# Minibinder mutations against a Mucorineae thioredoxin-like protein

The target is a thioredoxin-like fold domain-containing protein from Mucorineae.

Target sequence: MSFRPPRSLPILTLFHNAKSERSKAALSLLQNKQKNASGEEKYRIDVIDENQQAPTDTQLKQIASFLNSPTPWKEMMLNDQITNAHDAFKALEKKPDLLNCPIVVDWEKGKAVIGSPTLDEIEKMIQARNK

Starting binder sequence: SEEEERQYDEVDELIAEIEAYVAFLLKSGNKEARREGQDLKWEYYRIYQAFWFTGDAEEAIRKMKALREKLRRAVAAELAQ

Here is the predicted structure of the unmutated complex.
Amino acid sequence: MSFRPPRSLPILTLFHNAKSERSKAALSLLQNKQKNASGEEKYRIDVIDENQQAPTDTQLKQIASFLNSPTPWKEMMLNDQITNAHDAFKALEKKPDLLNCPIVVDWEKGKAVIGSPTLDEIEKMIQARNK
Amino acid sequence: SEEEERQYDEVDELIAEIEAYVAFLLKSGNKEARREGQDLKWEYYRIYQAFWFTGDAEEAIRKMKALREKLRRAVAAELAQ
């Protein structure tokens, strides 16, 4: 007997800065590539707008883990002095623009990419969902 | 199998309830409730990710029930305000 995983759409979470043109372009890219040629959705988009509420300590830790980087806080934050989730959260409550949006998290693959300075890594992540 | 169909039905019911509680918390005017809703939403995503890779419906149901209890407490706390 073989076990079949349940049918589900992958979840891609976008950390979004509505004031950033690159972040708006990332959202458009995710939306424009969401459907295959048959019109079927390839993933769900979860948008977290940093201007409404800062990402939580838990979310920041998970992004850092999923980046698989020796220096995740330097990549995630526009302040080199921030080296942990707690300090990042407190800083982002004061200055949301310190988060290096756009950031996309792929929950099925356990990966995160940052769309700075270009959207290339986000596009690669989306293309990995093409079959 | 009939057992797998029952388990998938139970997972679907848990997902619907969890997502409704999360939506309620995320719409709150209370910053602490919204923060907790975001954290619990991500815990839900982690359970879903594990289920996708393992296919272990029994573990997913167990973890989703535990998460549902956290959500019920958070919703009750918000309603009491």
């Amino acid at each position: 007997m073989s076990f079949r995983p349940p049918r589900s759409l992958p979840i891609l979470t976008l950390f979004h800065n509505a004031k950033s043109e690159r972040s708006k372009a990332a959202l458009s890219l995710l939306q424009n590539k969401q459907k295959n040629a048959s019109g079927e959705e390839k993933y769900r988009i979860d948008v977290i707008d940093e201007n409404q509420q800062a990402p939580t300590d838990t979310q920041l830790k998970q992004i850092a883990s999923f980046l698989n980087s020796p220096t995740p806080w330097k990549e995630m934050m526009l302040n080199d002095q921030i080296t942990n989730a707690h300090d990042a959260f407190k800083a982002l409550e004061k200055k949301p623009d310190l988060l290096n949006c756009p950031i996309v998290v792929d929950w099925e693959k356990g990966k995160a990419v940052i769309g700075s300075p270009t959207l290339d890594e986000i596009e690669k992540m989306i293309q990995a969902r093409n079959k | 199998s009939e057992e797998e169909e029952r388990q998938y039905d139970e997972v679907d019911e848990l997902i619907a309830e969890i997502e409704a509680y999360v939506a309620f918390l995320l719409k709150s005017g209370n910053k602490e409730a919204r923060r907790e809703g975001q954290d619990l939403k991500w815990e839900y995503y982690r359970i879903y990710q594990a289920f996708w890779f393992t296919g272990d419906a029994e573990e997913a149901i167990r973890k989703m029930k535990a998460l549902r209890e956290k959500l019920r407490r958070a919703v009750a706390a918000e309603l009491a305000q």

All structures here are computed, so every effect on binding is a prediction rather than a measurement.

## Trial 1: Q38A and W42M

Both mutations lie in binder helix 2, where Q38 grazes target Q53, A54 and Q59, and W42 rests against target F15, Q59, Q62 and W107. Predicted binding is essentially unchanged, and the starting design stays. The variant has no reliable placement, so its contacts cannot explain the result.

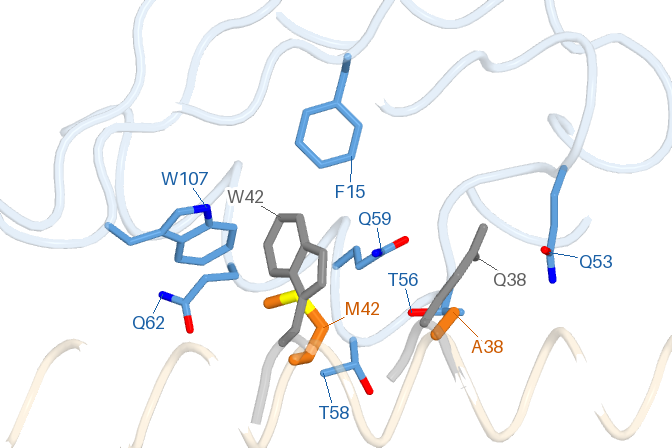
W42M and Q38A near target F15, Q59 and W107, with old side chains gray, new ones orange and target residues blue. Each close-up shows one of several predicted models, with close polar atoms joined by dashes; only those that persist from model to model count as bonds in the text.

## Trial 2: K41A

Binder K41, in helix 2, forms a salt bridge with target D46. The mutant is predicted to bind worse and is dropped. Its position is uncertain, but alanine cannot pair with aspartate, which suggests that the charge matters.

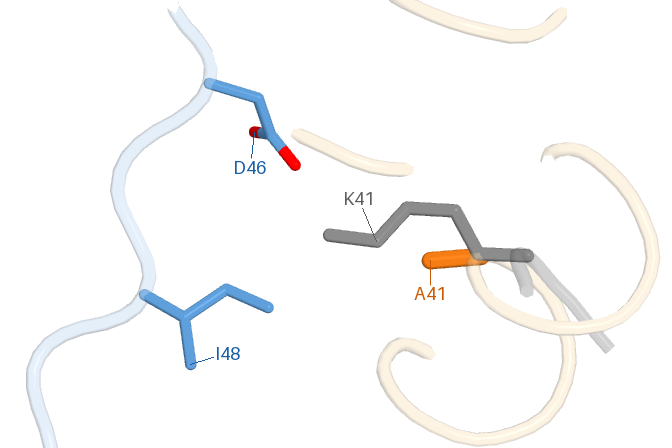
K41A beside target D46 and I48.

## Trial 3: Y45F and W52K

In helix 2, Y45 contacts target I11 and W107 and hydrogen-bonds to target D46, while W52 touches and hydrogen-bonds to target E108. The modelled interaction gets weaker, and the pair is discarded. No dependable structure emerges; losing the tyrosine hydroxyl or the tryptophan ring could be responsible.

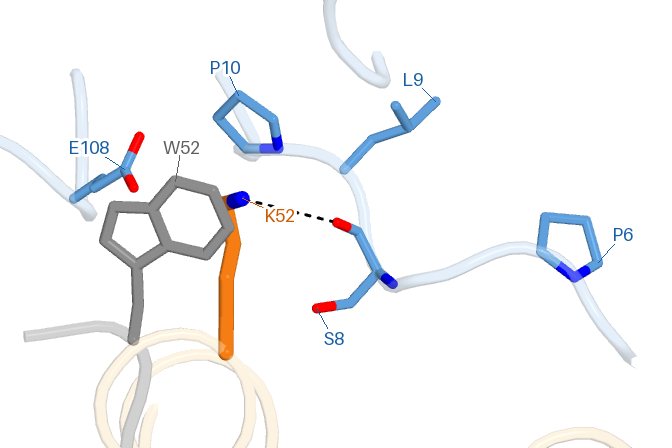
W52K near target P6, P10 and E108.

## Trial 4: W42F and R46G

Binder W42 and R46, a helical turn apart, both contact target Q62 and W107, with W42 also reaching target F15 and Q59. This variant is predicted to bind much better and becomes the best design so far. F42 sits against target F15, I48, Q59 and W107, while G46 only brushes target Q62. Binder D39 gains a hydrogen bond to target Q59, though W52 loses its bond to target E108. Less bulk may let the helix settle against this largely hydrophobic patch, but neither mutation can be credited alone.

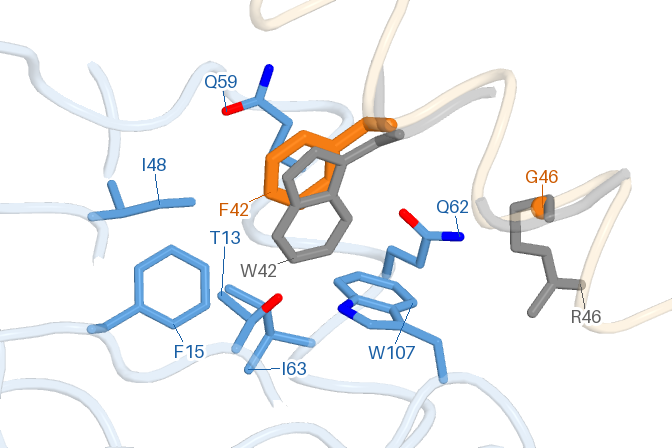
W42F and R46G among target F15, I48, Q62 and W107.

## Trial 5: Y8E and F42H

Y8, in helix 1, touches target F3 and R4 and makes backbone hydrogen bonds with R4; F42 occupies the patch around target F15. The modelled interaction gets much weaker, so neither mutation is kept. The binding arrangement is unresolved, although replacing two hydrophobic rings with more polar groups plausibly costs packing.

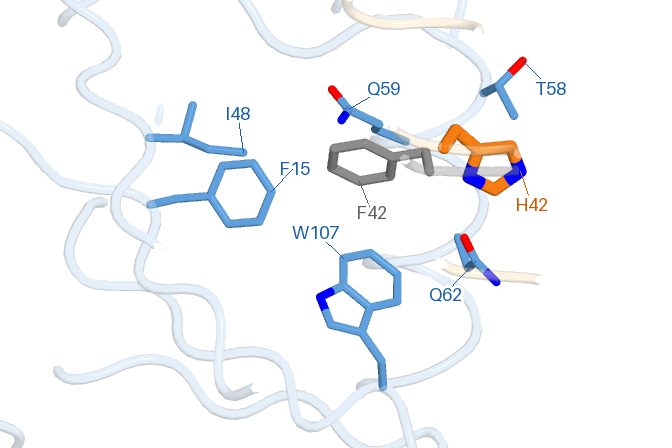
F42H near target F15, I48 and W107.

## Trial 6: Y45M and Q49Y

Along helix 2, Y45 bonds to target D46 and contacts target I11 and W107, and Q49 lies against target F66 and W107. The pair is predicted to bind much worse and is set aside. No trustworthy complex results. Methionine lacks the hydroxyl that meets the aspartate, and tyrosine may be too large at 49.

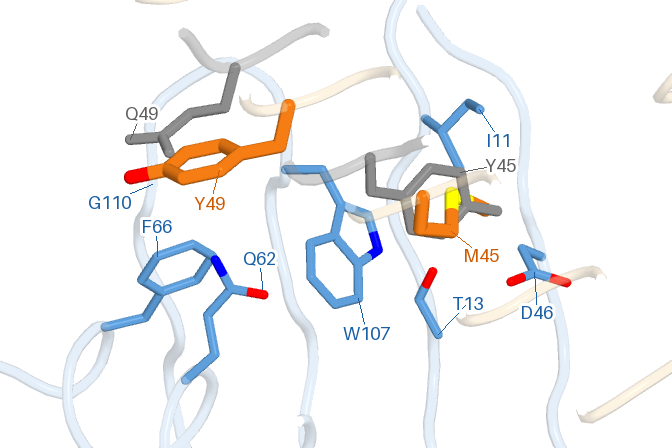
Q49Y and Y45M near target I11, D46, F66 and W107.

## Trial 7: F42I and W52R

Binder F42 covers the target F15 patch, and W52, further along helix 2, meets target F3, P5, P6 and E108. The modelled interaction gets far weaker, and the variant is dropped. The binder shifts, and R52 forms a salt bridge with target E108 and a hydrogen bond to the target S8 backbone. I42 contacts only target T58 and Q59, so leaving the hydrophobic patch may outweigh those gains.

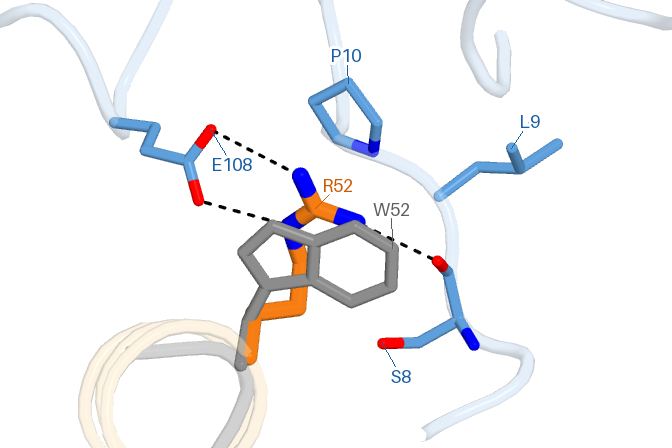
W52R near target S8, P10 and E108, with the old binder overlaid on the new pose.

## Trial 8: Y48N and W52R

In helix 2, Y48 leans on target E108, and W52 lies between that residue and the target's N-terminal loop. The variant is predicted to bind better and becomes the best design so far. The binder moves, with N48 hydrogen-bonding to target S8. R52 bonds to the S8 backbone, contacts target L9 and P10, and pairs with target E108, despite the like charge of target R129 nearby. These polar contacts may explain the gain. Since W52R appears in both, trial 7's loss probably reflects F42I or the absence of Y48N.

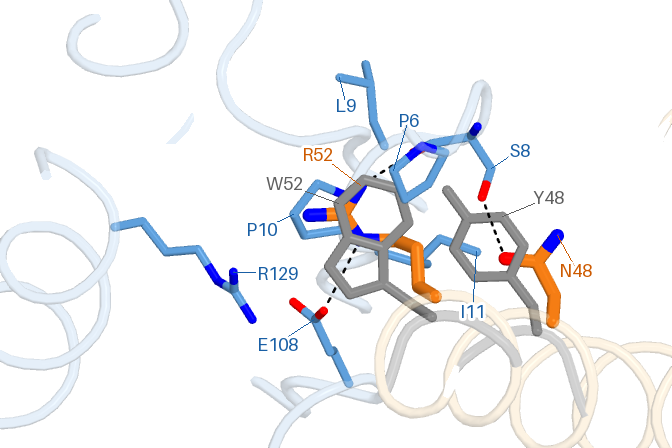
W52R and Y48N near target S8, L9, E108 and R129, with the old binder overlaid on the new pose.

## Trial 9: F42W, R52Y and F53R

In helix 2, F42 fills the target F15 patch, R52 pairs with target E108, and F53 skims that same glutamate. Together the mutations are predicted to bind much worse, and none is retained. W42 misses target I48, and Y52 loses both the salt bridge and the bond to target S8. R53 hydrogen-bonds to the target E108 backbone, apparently too little to compensate.

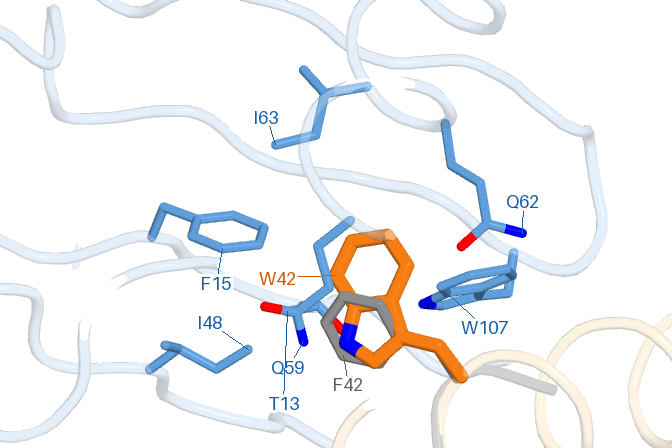
F42W among target F15, I48, Q62 and W107.

## Trial 10: Q49A

Q49, in helix 2, hydrogen-bonds to the backbone of target L9, I11 and E108 and also touches target P10 and W107. The modelled interaction gets stronger, making this the best design so far. A49 contacts only target E108, while binder N48 takes up a bond to the target L9 backbone and binder E5 pairs with target R7. A small side chain may relieve crowding here, worth more than glutamine's hydrogen bonds.

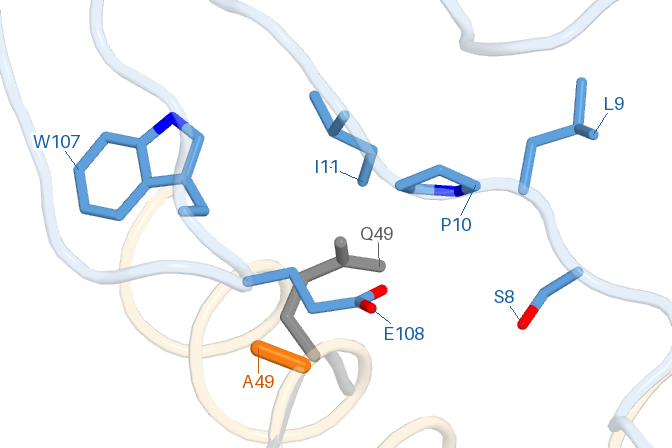
Q49A near target L9, I11, W107 and E108.

## Trial 11: E4T and F42H

E4, in helix 1, has only marginal contact with target R4, whereas F42 meets target F15, I48, Q59 and W107. This pair is predicted to bind much worse and is discarded. T4 makes no lasting contact. H42 hydrogen-bonds to target Q62 but leaves target F15 and I48. That lost hydrophobic contact is the likelier cause, consistent with trial 5, though F42H is not isolated.

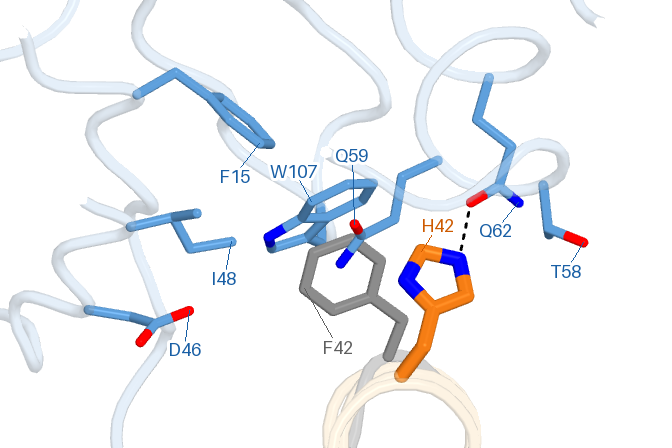
F42H near target F15, I48 and Q62.

## Trial 12: I15A, Q38N and F51A

I15, in helix 1, grazes target S8. In helix 2, Q38 touches target I48 and hydrogen-bonds to target Q53 and Q59, and F51 rests on target P6. The modelled interaction gets much weaker, and all three mutations are dropped. In a shifted complex, A15 has no stable contact, A51 meets target F3 instead, and binder N48 loses its bond to target S8. N38 may be too short to bond with the target glutamines, but the causes cannot be separated.

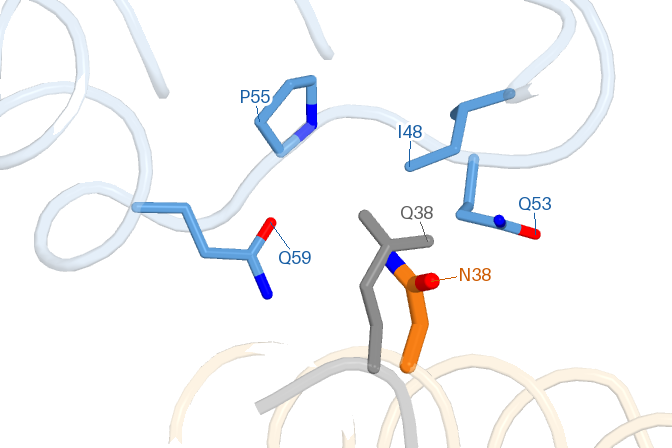
Q38N near target I48, Q53 and Q59.

## Trial 13: Q38M

This mutation replaces only binder Q38, the hydrogen-bond partner of target Q53 and Q59. The mutant is predicted to bind far worse and is not kept. M38 retains only the contact with target I48. Methionine has similar reach but no amide, so the polar bonds probably matter in this arrangement. In trial 1, where Q38A accompanies no clear change, the glutamine is hardly engaged.

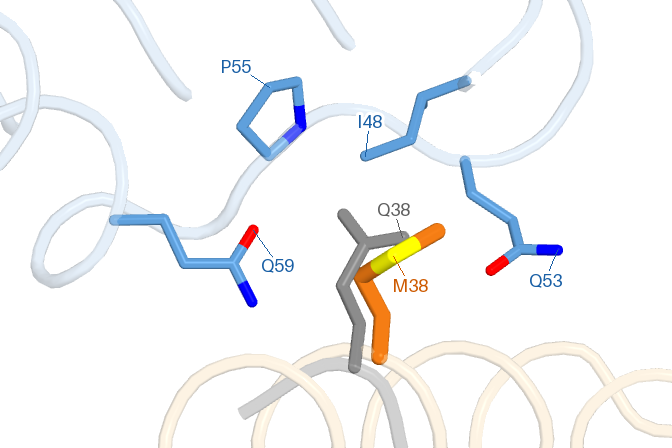
Q38M beside target I48, Q53 and Q59.

## Trial 14: Y45R and R52L

Binder Y45 bonds to target D46 and lies against target I11 and W107; R52 engages target E108 and the loop from P6 to P10. The modelled interaction gets much weaker, and the pair is set aside. The binder cannot be placed reliably. Arginine may fit tyrosine's partly hydrophobic site poorly, and leucine cannot form a salt bridge.

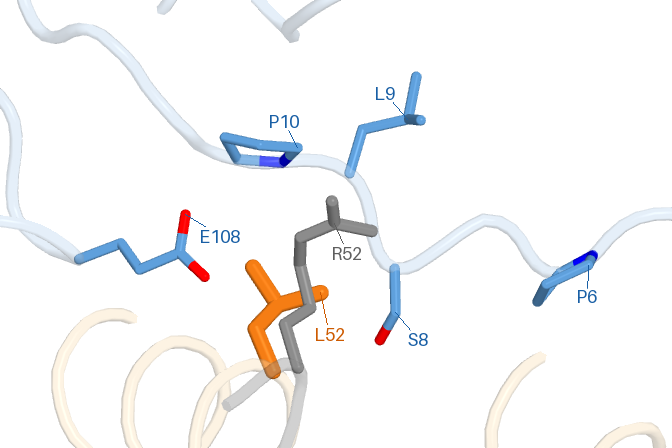
R52L near target S8, P10 and E108.

## Trial 15: R52W

Tryptophan returns to position 52, where arginine bonds to the target S8 backbone and pairs with target E108. The reversion is predicted to bind much worse, so R52 stays. W52 preserves the packing and the backbone bond but lacks the salt bridge, and binder N48 loses its bond to target L9. The charge pair probably matters, although trials 3 and 7 suggest that a positive residue here cannot offset other changes.

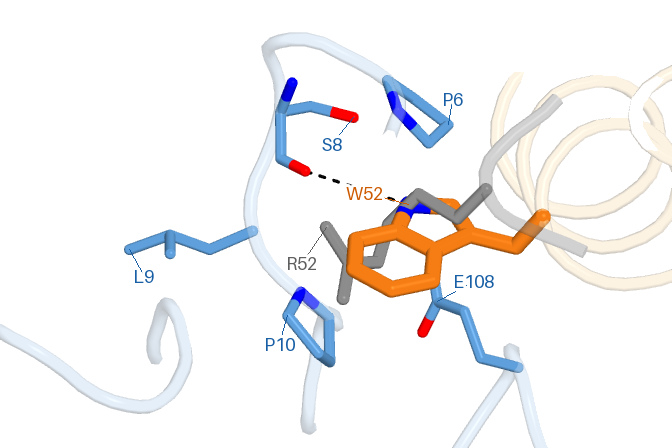
R52W among target P6, S8, P10 and E108.

## Trial 16: Q38E, F51Y and F53V

In helix 2, Q38 bonds to target Q53 and Q59, F51 contacts target P6, and F53 has no consistent partner. The combination is predicted to bind better and becomes the best design so far. E38 hydrogen-bonds to target Q59 through both side chain and backbone, Y51 stays on target P6, and V53 touches target E108. Binder E5 and D9 lose salt bridges to target R7, while D9 and D12 gain them with target R4. Any of the three mutations could drive the gain.

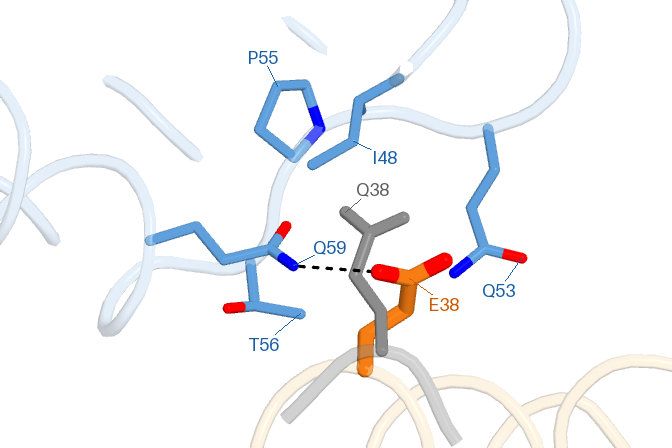
Q38E near target Q53, T56 and Q59.

## Trial 17: E5D

E5, in helix 1, forms a salt bridge with target R4. Predicted binding stays about the same, and E5 is retained. The shorter D5 scarcely reaches the arginine, but binder D9 and D12 may make this bridge redundant.

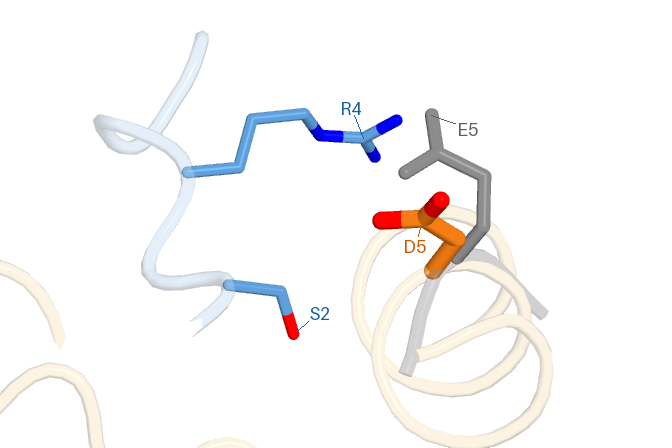
E5D beside target S2 and R4.

## Final design

The best design overall comes from trial 16 and carries Q38E, W42F, R46G, Y48N, Q49A, F51Y, W52R and F53V. It is predicted to bind much better than the starting design, and its interface is modelled with confidence.

Final binder sequence: SEEEERQYDEVDELIAEIEAYVAFLLKSGNKEARREGEDLKFEYYGINAAYRVTGDAEEAIRKMKALREKLRRAVAAELAQ

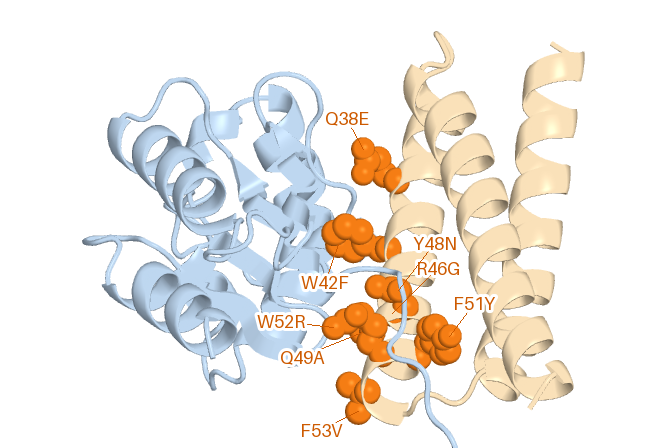
The final complex, with the target pale blue, the binder pale orange and side chains that differ from the start as orange spheres.

## What the predictions favor

Binder helix 2 carries most of the interface. The predictions favor phenylalanine at 42, against target F15, I48 and W107, and arginine at 52, pairing with target E108 and bonding to the target S8 backbone. They also favor lysine at 41 and tyrosine at 45, both meeting target D46, although Y45 is never changed alone.

Position 38 suits glutamine or glutamate, long and polar enough to bond with target Q59, and position 49 suits a small alanine. Glycine at 46, asparagine at 48, tyrosine at 51 and valine at 53 have support only in combinations. On helix 1, acidic residues at 5, 9 and 12 complement target R4 and R7, with some tolerance at 5.

The clearest mutations to avoid are K41A, Q38M and R52W, each predicted to bind worse alone and each removing a salt bridge or hydrogen bonds. Histidine or isoleucine at 42 and replacements of Y45 also look unfavorable, though that evidence comes from combined mutations.